# Mutating a nanobody against a Leptospira oxidoreductase

The target was an oxidoreductase, FAD-binding domain protein from Leptospira, and the sequence used may represent a single domain of it. The site consisted mostly of loops, together with a short helix and the start of a strand. All structures and binding outcomes here were computed predictions, and none was measured in an assay.

Target sequence: MTKFSKRAEIKNICKKNGSVIITFVSKNGPLNFLGGQYIILNSGLKTKDGKEIKRAYSIFSSDAQQEEFQICIQPVKGGIISNHIPNLAIGSELEFSGPWGKFFENPNWPKKGKFF

Starting nanobody (VHH): QVQLVESGGGLVQAGGSLRLSCGASGTIDNIYVTGWYRQASGKQRELVASIQSNGSTYYADSVKGRFTISRDNAKNTVYLQMNSLKPEDTAVYYCKAFLESRGRPGHYWGQGTQVTVSS

Predicted starting complex, target first:
């Protein structure tokens, strides 16, 4: 299965309109994502059977910034990840994989899909 | 009902050591995170150390290298070994857990234990 080889550090946690916006600093250099892509976050938690609890999050922030990225967590009553990640300390590190997702537009390419 | 009980606090001279314990009782299906927080007089409660169910630990910069969090799964007990204590470590220390009881995840706090470090 895909190995979590990337690490991100929580820089900021902001509550806004019932959602929680987490700002991460990529510890492996620029993430190099494009808009519409997502990451898979390893929460650091396990089920009682010992399985890792993971979740996909769309990258919420603009791809103009590649050393930091944001995700948006909608709290859900009884949700495990939505009740865990927002309570982590600034500076906590989490493993993730990505960017994932293939449906995006490269702003440097011709609109008709031509290359040089 | 889930209860967290802290023990091991007290008065100690600077440079000394204490070991805090947090025991969890009641119907517990799974413990996701246990952490130690502290609150000095007139200050906000701050996270000191935590341990996640995958074994990962976190330490505040002010205690890194001096404090060690550990877990005994057989006893549902988490420990905070506090070495090289300083007067600025004086606070009420609280245990907090994120755990599942009767199929419901929830956050639980202990009532706190006083740690006083004299110069």
């Amino acid at each position: 299965m895909t190995k979590f080889s990337k690490r991100a550090e929580i820089k900021n946690i902001c509550k806004k309109n019932g959602s929680v916006i987490i700002t991460f600093v990529s510890k492996n250099g620029p993430l190099n994502f494009l808009g519409g892509q997502y990451i898979i976050l390893n929460s650091g938690l396990k089920t009682k059977d010992g399985k890792e609890i993971k979740r996909a999050y769309s990258i919420f922030s603009s791809d103009a910034q590649q050393e930091e990225f944001q995700i948006c967590i909608q709290p859900v009553k009884g949700g495990i990840i939505s009740n865990h990640i927002p309570n982590l300390a600034i500076g906590s590190e989490l493993e993730f994989s990505g960017p994932w997702g293939k449906f995006f537009e490269n702003p440097n390419w011709p609109k008709k899909g031509k290359f040089f | 009902q889930v209860q967290l009980v802290e023990s091991g606090g007290g008065l100690v001279q600077a440079g000394g050591s204490l070991r805090l314990s947090c025991g969890a009782s009641g119907t517990i299906d799974n413990i996701y995170v246990t952490g130690w927080y502290r609150q000095a007089s007139g200050k906000q409660r701050e996270l000191v150390a935590s341990i996640q169910s995958n074994g990962s630990t976190y330490y505040a910069d002010s205690v890194k290298g001096r404090f060690t969090i550990s877990r005994d799964n057989a006893k549902n007990t988490v420990y905070l070994q506090m070495n090289s204590l300083k007067p600025e470590d004086t606070a009420v220390y609280y245990c907090k857990a994120f755990l599942e009881s009767r199929g419901r995840p929830g956050h639980y706090w202990g009532q706190g234990t006083q740690v006083t470090v004299s110069s």

Residues are numbered sequentially along each chain, not by an antibody scheme.

In the starting model, the nanobody's CDR1 and CDR2 lay along the target loop from G44 to K48, hydrogen bonding to its backbone. CDR3 met target G78 and the helix carrying I80, N83 and H84, while the far end of CDR2 reached target A89. Each mutant was made from, and compared with, the best design so far, called the parent sequence. Mutations always refer to the nanobody.

1. Y58T+F98L replaced two aromatics: Y58 had rested on target A89, and F98 on target L45, I80, N83 and H84. The predicted effect on binding, judged against the parent sequence, was a reduction. The mutant could not be placed reliably on the target. Lost ring surface was a plausible cause, though neither mutation could be blamed individually.

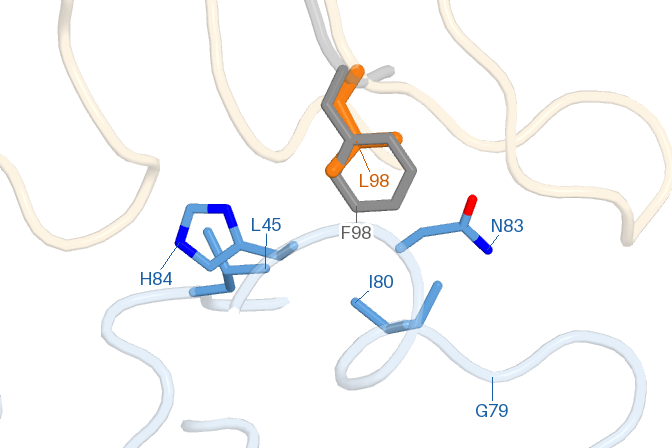
F98L is shown with the old side chain in gray, the new one in orange, and target L45, I80, N83 and H84 in blue. Throughout, dashed lines are the polar contacts of just the one model drawn; a bond that most other predictions lack is treated as absent in the text.

2. V33M+N54S changed V33, which grazed target L45 and H84, and N54, which lay against target G44 and K46 and bonded backbone to backbone with G44. With these introduced, the computed verdict for binding was impairment. M33 reached target H84 and L88, and S54 kept the backbone bond, but nanobody N30 moved its hydrogen bond from target K46 to K48. Either mutation might have nudged CDR1 out of its preferred position.

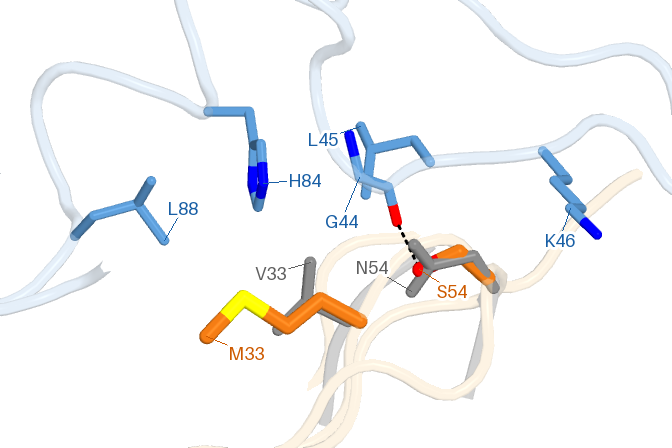
V33M+N54S is shown with target G44, L45, K46, H84 and L88.

3. S53N altered a serine that hydrogen bonded to the backbone of target K46. Versus the parent sequence, the mutant was predicted to bind better, and S53N was carried forward. N53 kept the bond and also leaned against K46. Nanobody Q52 gained contact with target L45 and a bond to the G44 backbone, and nanobody N54 rearranged its own bond to G44. The amide probably filled more space while still satisfying the target's backbone.

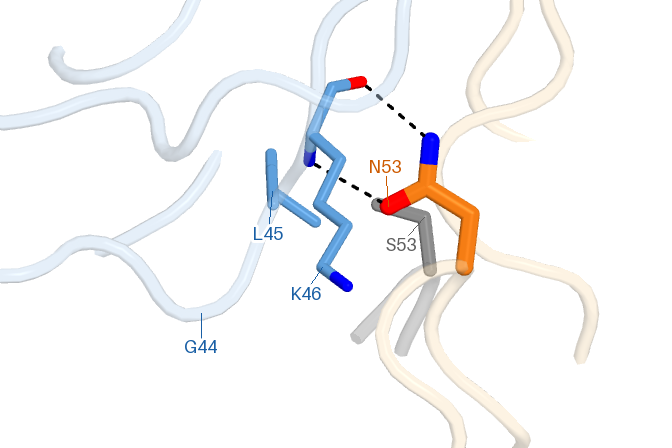
S53N is shown beside target G44, L45 and K46.

4. N53E put a glutamate where the new asparagine touched target K46 and bonded to its backbone. The predicted binding outcome, compared with the parent sequence, was a large loss. No dependable pose emerged. Despite the nearby target lysines, the partner here had been backbone, and a longer, charged side chain that cannot donate a hydrogen bond probably suited it poorly.

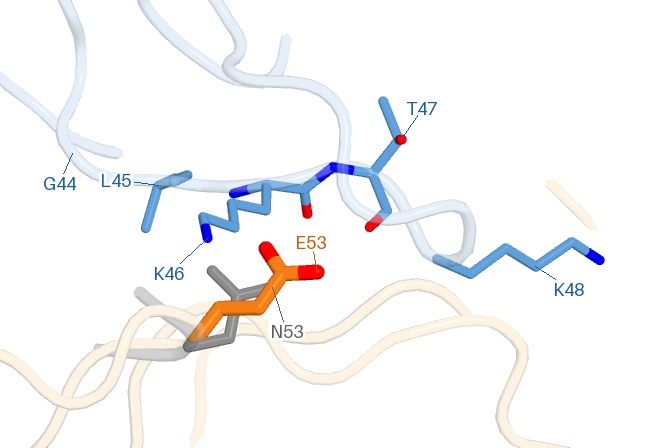
N53E is laid onto the parent's pose, beside target G44 through K48.

5. Y32N+V33D replaced Y32, which sat on target L45 and I80, and V33, which only brushed target L45 and H84. Basically, the pair pushed predicted binding sharply downward. The complex was too uncertain to interpret. Removing a ring from a hydrophobic patch, or putting a charge beside it, could each have been costly.

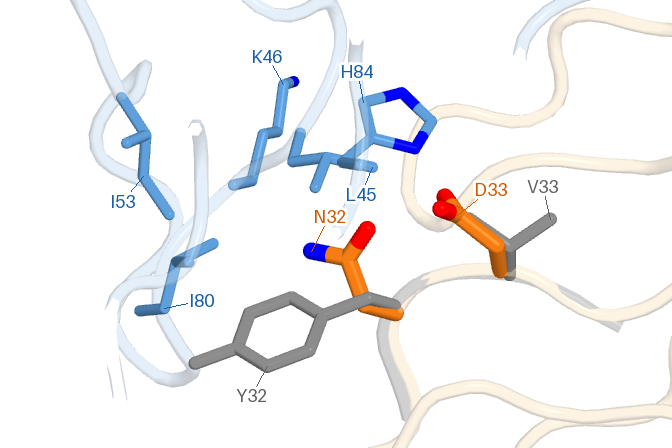
Y32N+V33D is laid onto the parent's pose, near target L45, I80 and H84.

6. Y32H+Y58M exchanged the tyrosine on target L45 and I80 and the tyrosine on target A89. Relative to the parent sequence, the pair was predicted to strongly disfavor complex formation. Again the nanobody found no convincing placement. A smaller, more polar residue at position 32 may have covered the hydrophobic patch poorly, but Y58M could also have contributed.

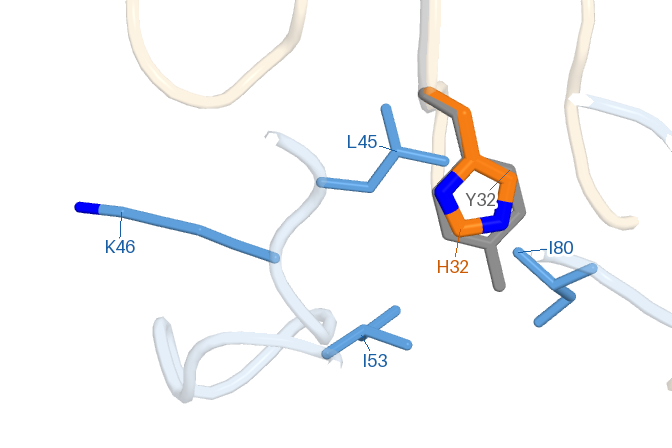
Y32H is shown with target L45, K46, I53 and I80.

7. N53I swapped the asparagine that bonded to the target K46 backbone for a hydrophobic residue of similar size. Its effect on modelled binding was a large reduction. There was no trustworthy pose to inspect, but isoleucine branches close to the main chain and its side chain cannot hydrogen bond. Taken with serine and glutamate, it suggested a preference for a short, neutral, polar residue.

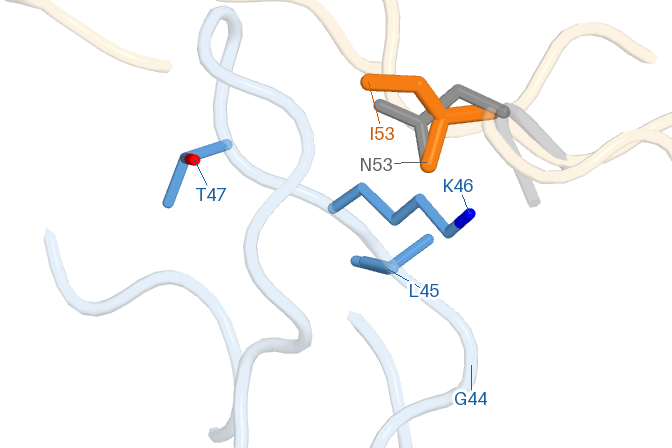
N53I is laid onto the parent's pose, beside target G44 through T47.

8. N30D changed an asparagine that bonded to the backbone of target K46 and lay against target K48. Once it was introduced, the predicted verdict for binding was severe impairment. D30 still touched K48, but lost the backbone bond and showed no salt bridge. The likely cost was an uncompensated negative charge close to the loop's backbone carbonyls.

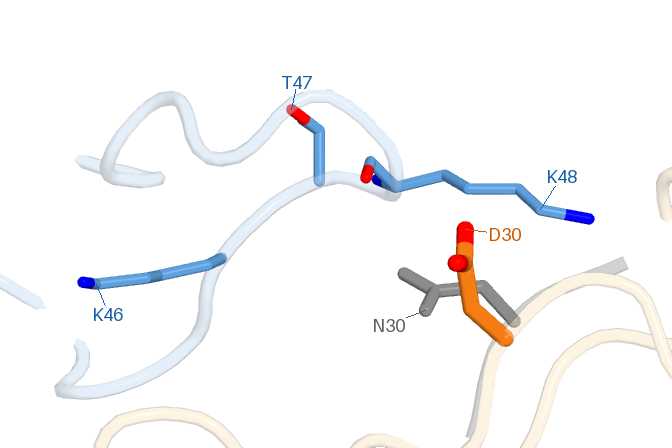
N30D is shown with target K46, T47 and K48.

9. P105Q replaced the CDR3 proline resting on target G78 and I80. Versus the parent sequence, this mutant was expected to bind worse. Q105 bonded to the G78 backbone but left I80, and the pose shifted, costing nanobody Q52 its bond to target G44 and its contact with L45. The new hydrogen bond apparently did not repay the disturbed fit.

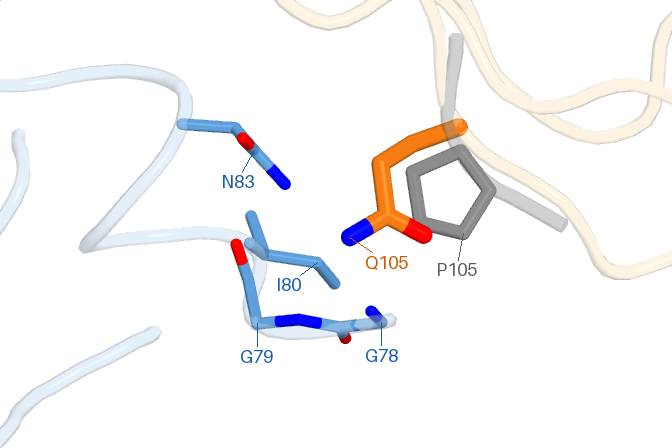
P105Q is shown with target G78, G79, I80 and N83.

10. Q52L replaced a glutamine that touched target L45 and H84 and hydrogen bonded to H84 and the G44 backbone. The computed binding outcome, against the parent sequence, was a gain, and Q52L was kept alongside S53N. L52 nestled against target G44, L45 and H84, although nanobody F98 lost touch with L45. A snug nonpolar fit seemed worth more here than hydrogen bonds, perhaps because burying an amide means stripping away its water.

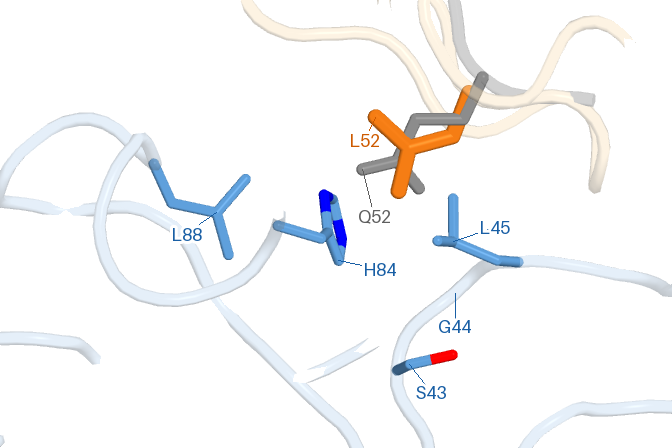
Q52L is shown among target G44, L45, H84 and L88.

11. D29Y put a tyrosine in place of an aspartate that only skimmed target K48. It pushed predicted binding essentially nowhere, and the parent sequence stood. Y29 lay against K48 and bonded to it through its own backbone. These contacts probably counted for little because they involved a flexible lysine at the rim of the site.

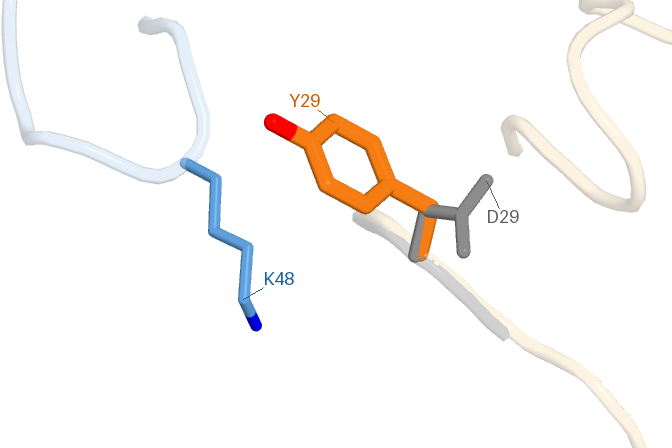
D29Y is shown beside target K48.

12. L52F+R104P changed the leucine on target G44, L45 and H84, and an arginine with no consistent target contact. Relative to the parent sequence, the pair seemed to disfavor complex formation in the model. F52 kept H84 and reached target L88, but gave up G44 and L45. The ring may have been too bulky for the leucine's niche. P104 scarcely met target G78, though it could have altered the shape of CDR3.

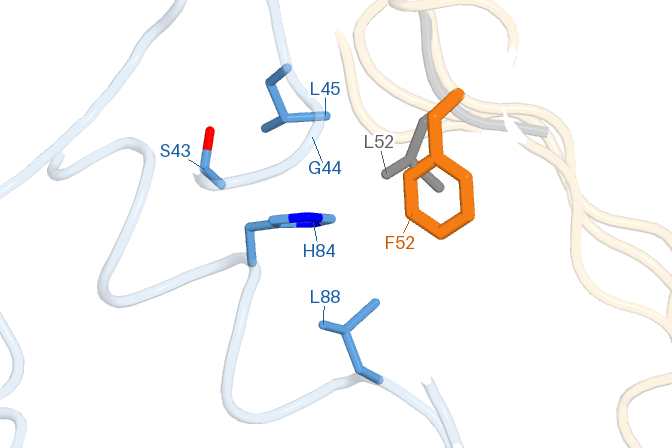
L52F is shown among target G44, L45, H84 and L88.

13. V33I+N53G enlarged the valine at the fringe of target L45 and H84, and removed the asparagine that touched target L45 and K46 and bonded to the K46 backbone. The predicted effect on binding was a steep reduction. The pose was left unresolved. Losing the amide fitted the earlier pattern at position 53, but crowding by isoleucine could not be excluded.

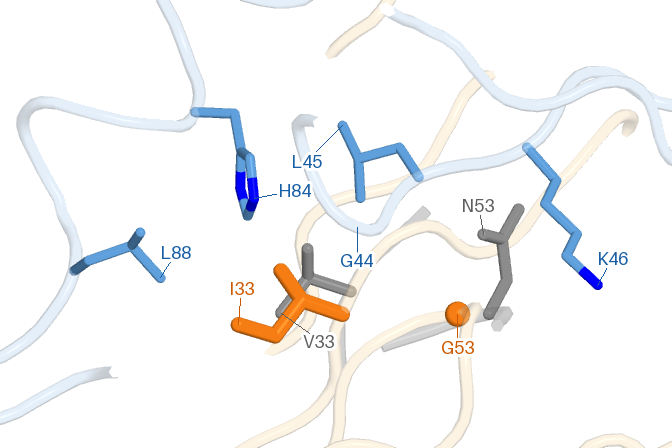
V33I+N53G is shown with target G44, L45, K46, H84 and L88.

14. L52Y changed only the leucine seated against target G44, L45 and H84. With tyrosine there, the computed verdict for binding was marked impairment. Y52 touched target G44, H84 and L88 but not L45. Nanobody F98 regained target L45 and H107 met target N87, yet nanobody Y58 came away from target A89. Both aromatics at position 52 had thus traded L45 for L88, suggesting that a ring did not fit where leucine did.

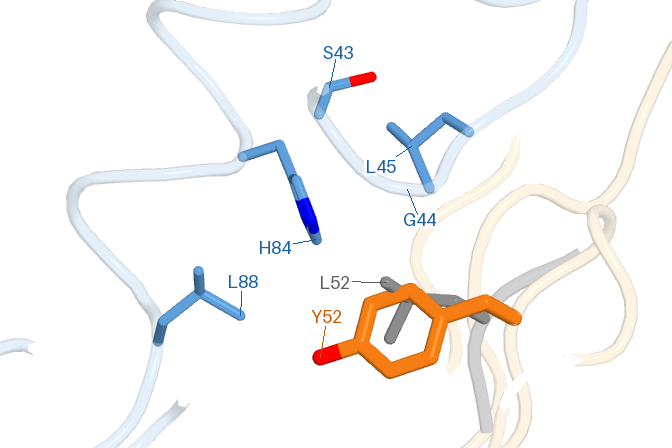
L52Y is shown among target G44, L45, H84 and L88.

15. Y32F+P105G removed the hydroxyl from the tyrosine on target L45 and I80, and replaced the proline on target G78. Versus the parent sequence, the mutant was predicted to bind far worse. F32 held the same partners, while G105 exchanged the proline's packing for a main-chain hydrogen bond with G78. A more flexible CDR3 was a plausible cause, though this mutant alone could not separate the two mutations.

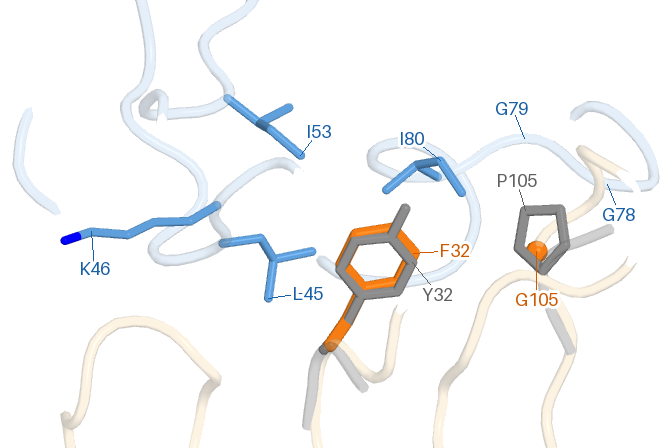
Y32F+P105G is shown with target L45, G78, G79 and I80.

16. N30I put isoleucine where asparagine bonded to the target K46 backbone and touched K48. The modelled binding outcome was a wash, and the mutation was not kept. I30 lost the bond but lay against target T47 and K48. The bond therefore seemed replaceable by nonpolar contact, which supported charge as the trouble with N30D.

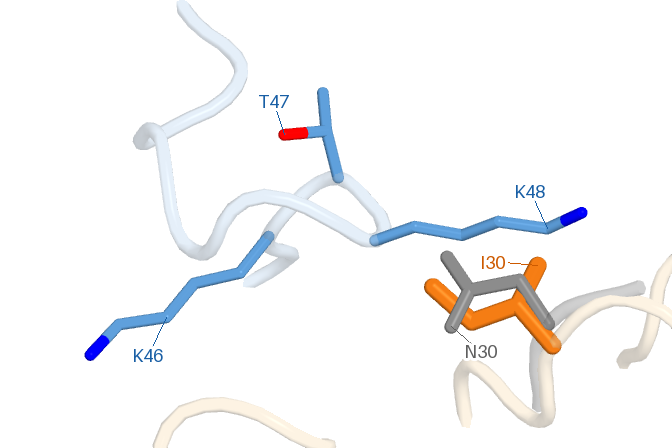
N30I is shown with target K46, T47 and K48.

17. Y32F, on its own, trimmed the tyrosine lying on target L45 and I80. It moved predicted binding neither up nor down to any real degree, so the parent sequence retained tyrosine. F32 made the same contacts, implying that the ring mattered and the hydroxyl was dispensable. That pointed to P105G as the main source of the loss in mutant 15.

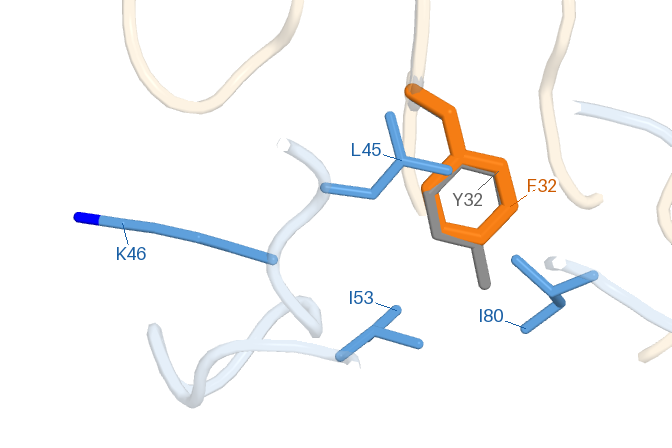
Y32F is shown with target L45, K46, I53 and I80.

18. V33S+Y58F changed the valine that grazed target L45 and H84 and the tyrosine on target A89. Relative to the parent sequence, the pair was predicted to favor complex formation, and both mutations were kept. S33 remained a marginal contact, F58 covered target G91 as well as A89, and nanobody F98 recovered target L45. Dropping the hydroxyl may have let the ring settle closer, or the smaller serine may have eased packing nearby, but neither was tested alone.

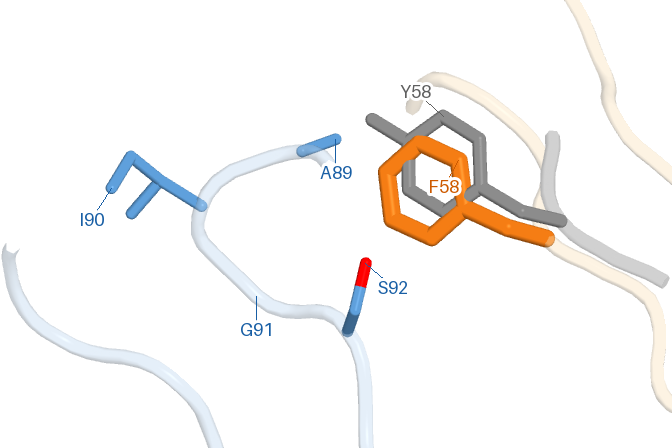
Y58F is shown with target A89, I90, G91 and S92.

The best design overall carried V33S+Q52L+S53N+Y58F. It was predicted to bind far better than the starting nanobody, and its interface was modelled with confidence.

Final sequence: QVQLVESGGGLVQAGGSLRLSCGASGTIDNIYSTGWYRQASGKQRELVASILNNGSTFYADSVKGRFTISRDNAKNTVYLQMNSLKPEDTAVYYCKAFLESRGRPGHYWGQGTQVTVSS

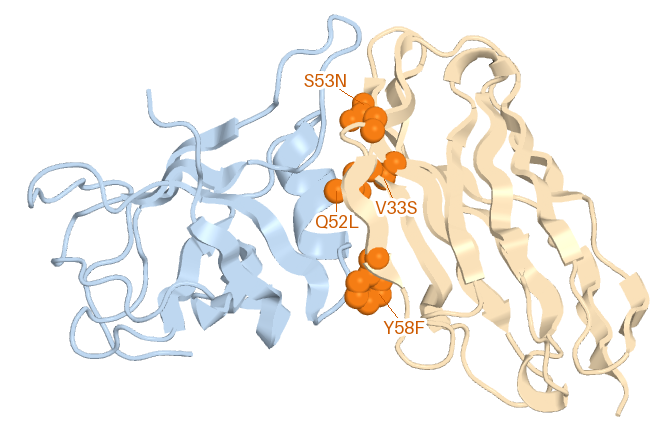
The whole final complex is shown with the target in pale blue, the nanobody in pale orange, and the side chains that differ from the start as orange spheres.

The predictions favored a binder that covered the target's L45, I80 and H84 patch with well-fitted hydrophobic side chains. That meant an aromatic ring at nanobody position 32, where tyrosine and phenylalanine served alike, and leucine at 52, in preference to glutamine or a bulky ring. Nanobody F98 spanned the same patch, although its replacement was tested only in a pair. Phenylalanine at 58, over target A89 and G91, was favored in combination with a small serine at 33.

Along the target's G44 to K48 loop, the predictions favored short, neutral, polar residues that engaged the backbone, above all asparagine at nanobody position 53, supported by N54 and N30. Position 30 also tolerated isoleucine, and extra contact from position 29 brought no clear benefit. In CDR3, proline at 105 was preferred against target G78 and I80, while nanobody H107, never varied, bonded to the backbone of target N83.

The models argued against acidic residues at nanobody positions 30 and 53, however inviting the target's lysines looked, and against isoleucine at 53, aromatics at 52, and glutamine or glycine at 105. Small polar residues at 32 also fared badly, though only paired mutants tested them. An added hydrogen bond was no guarantee of better predicted binding when it came at the expense of close packing.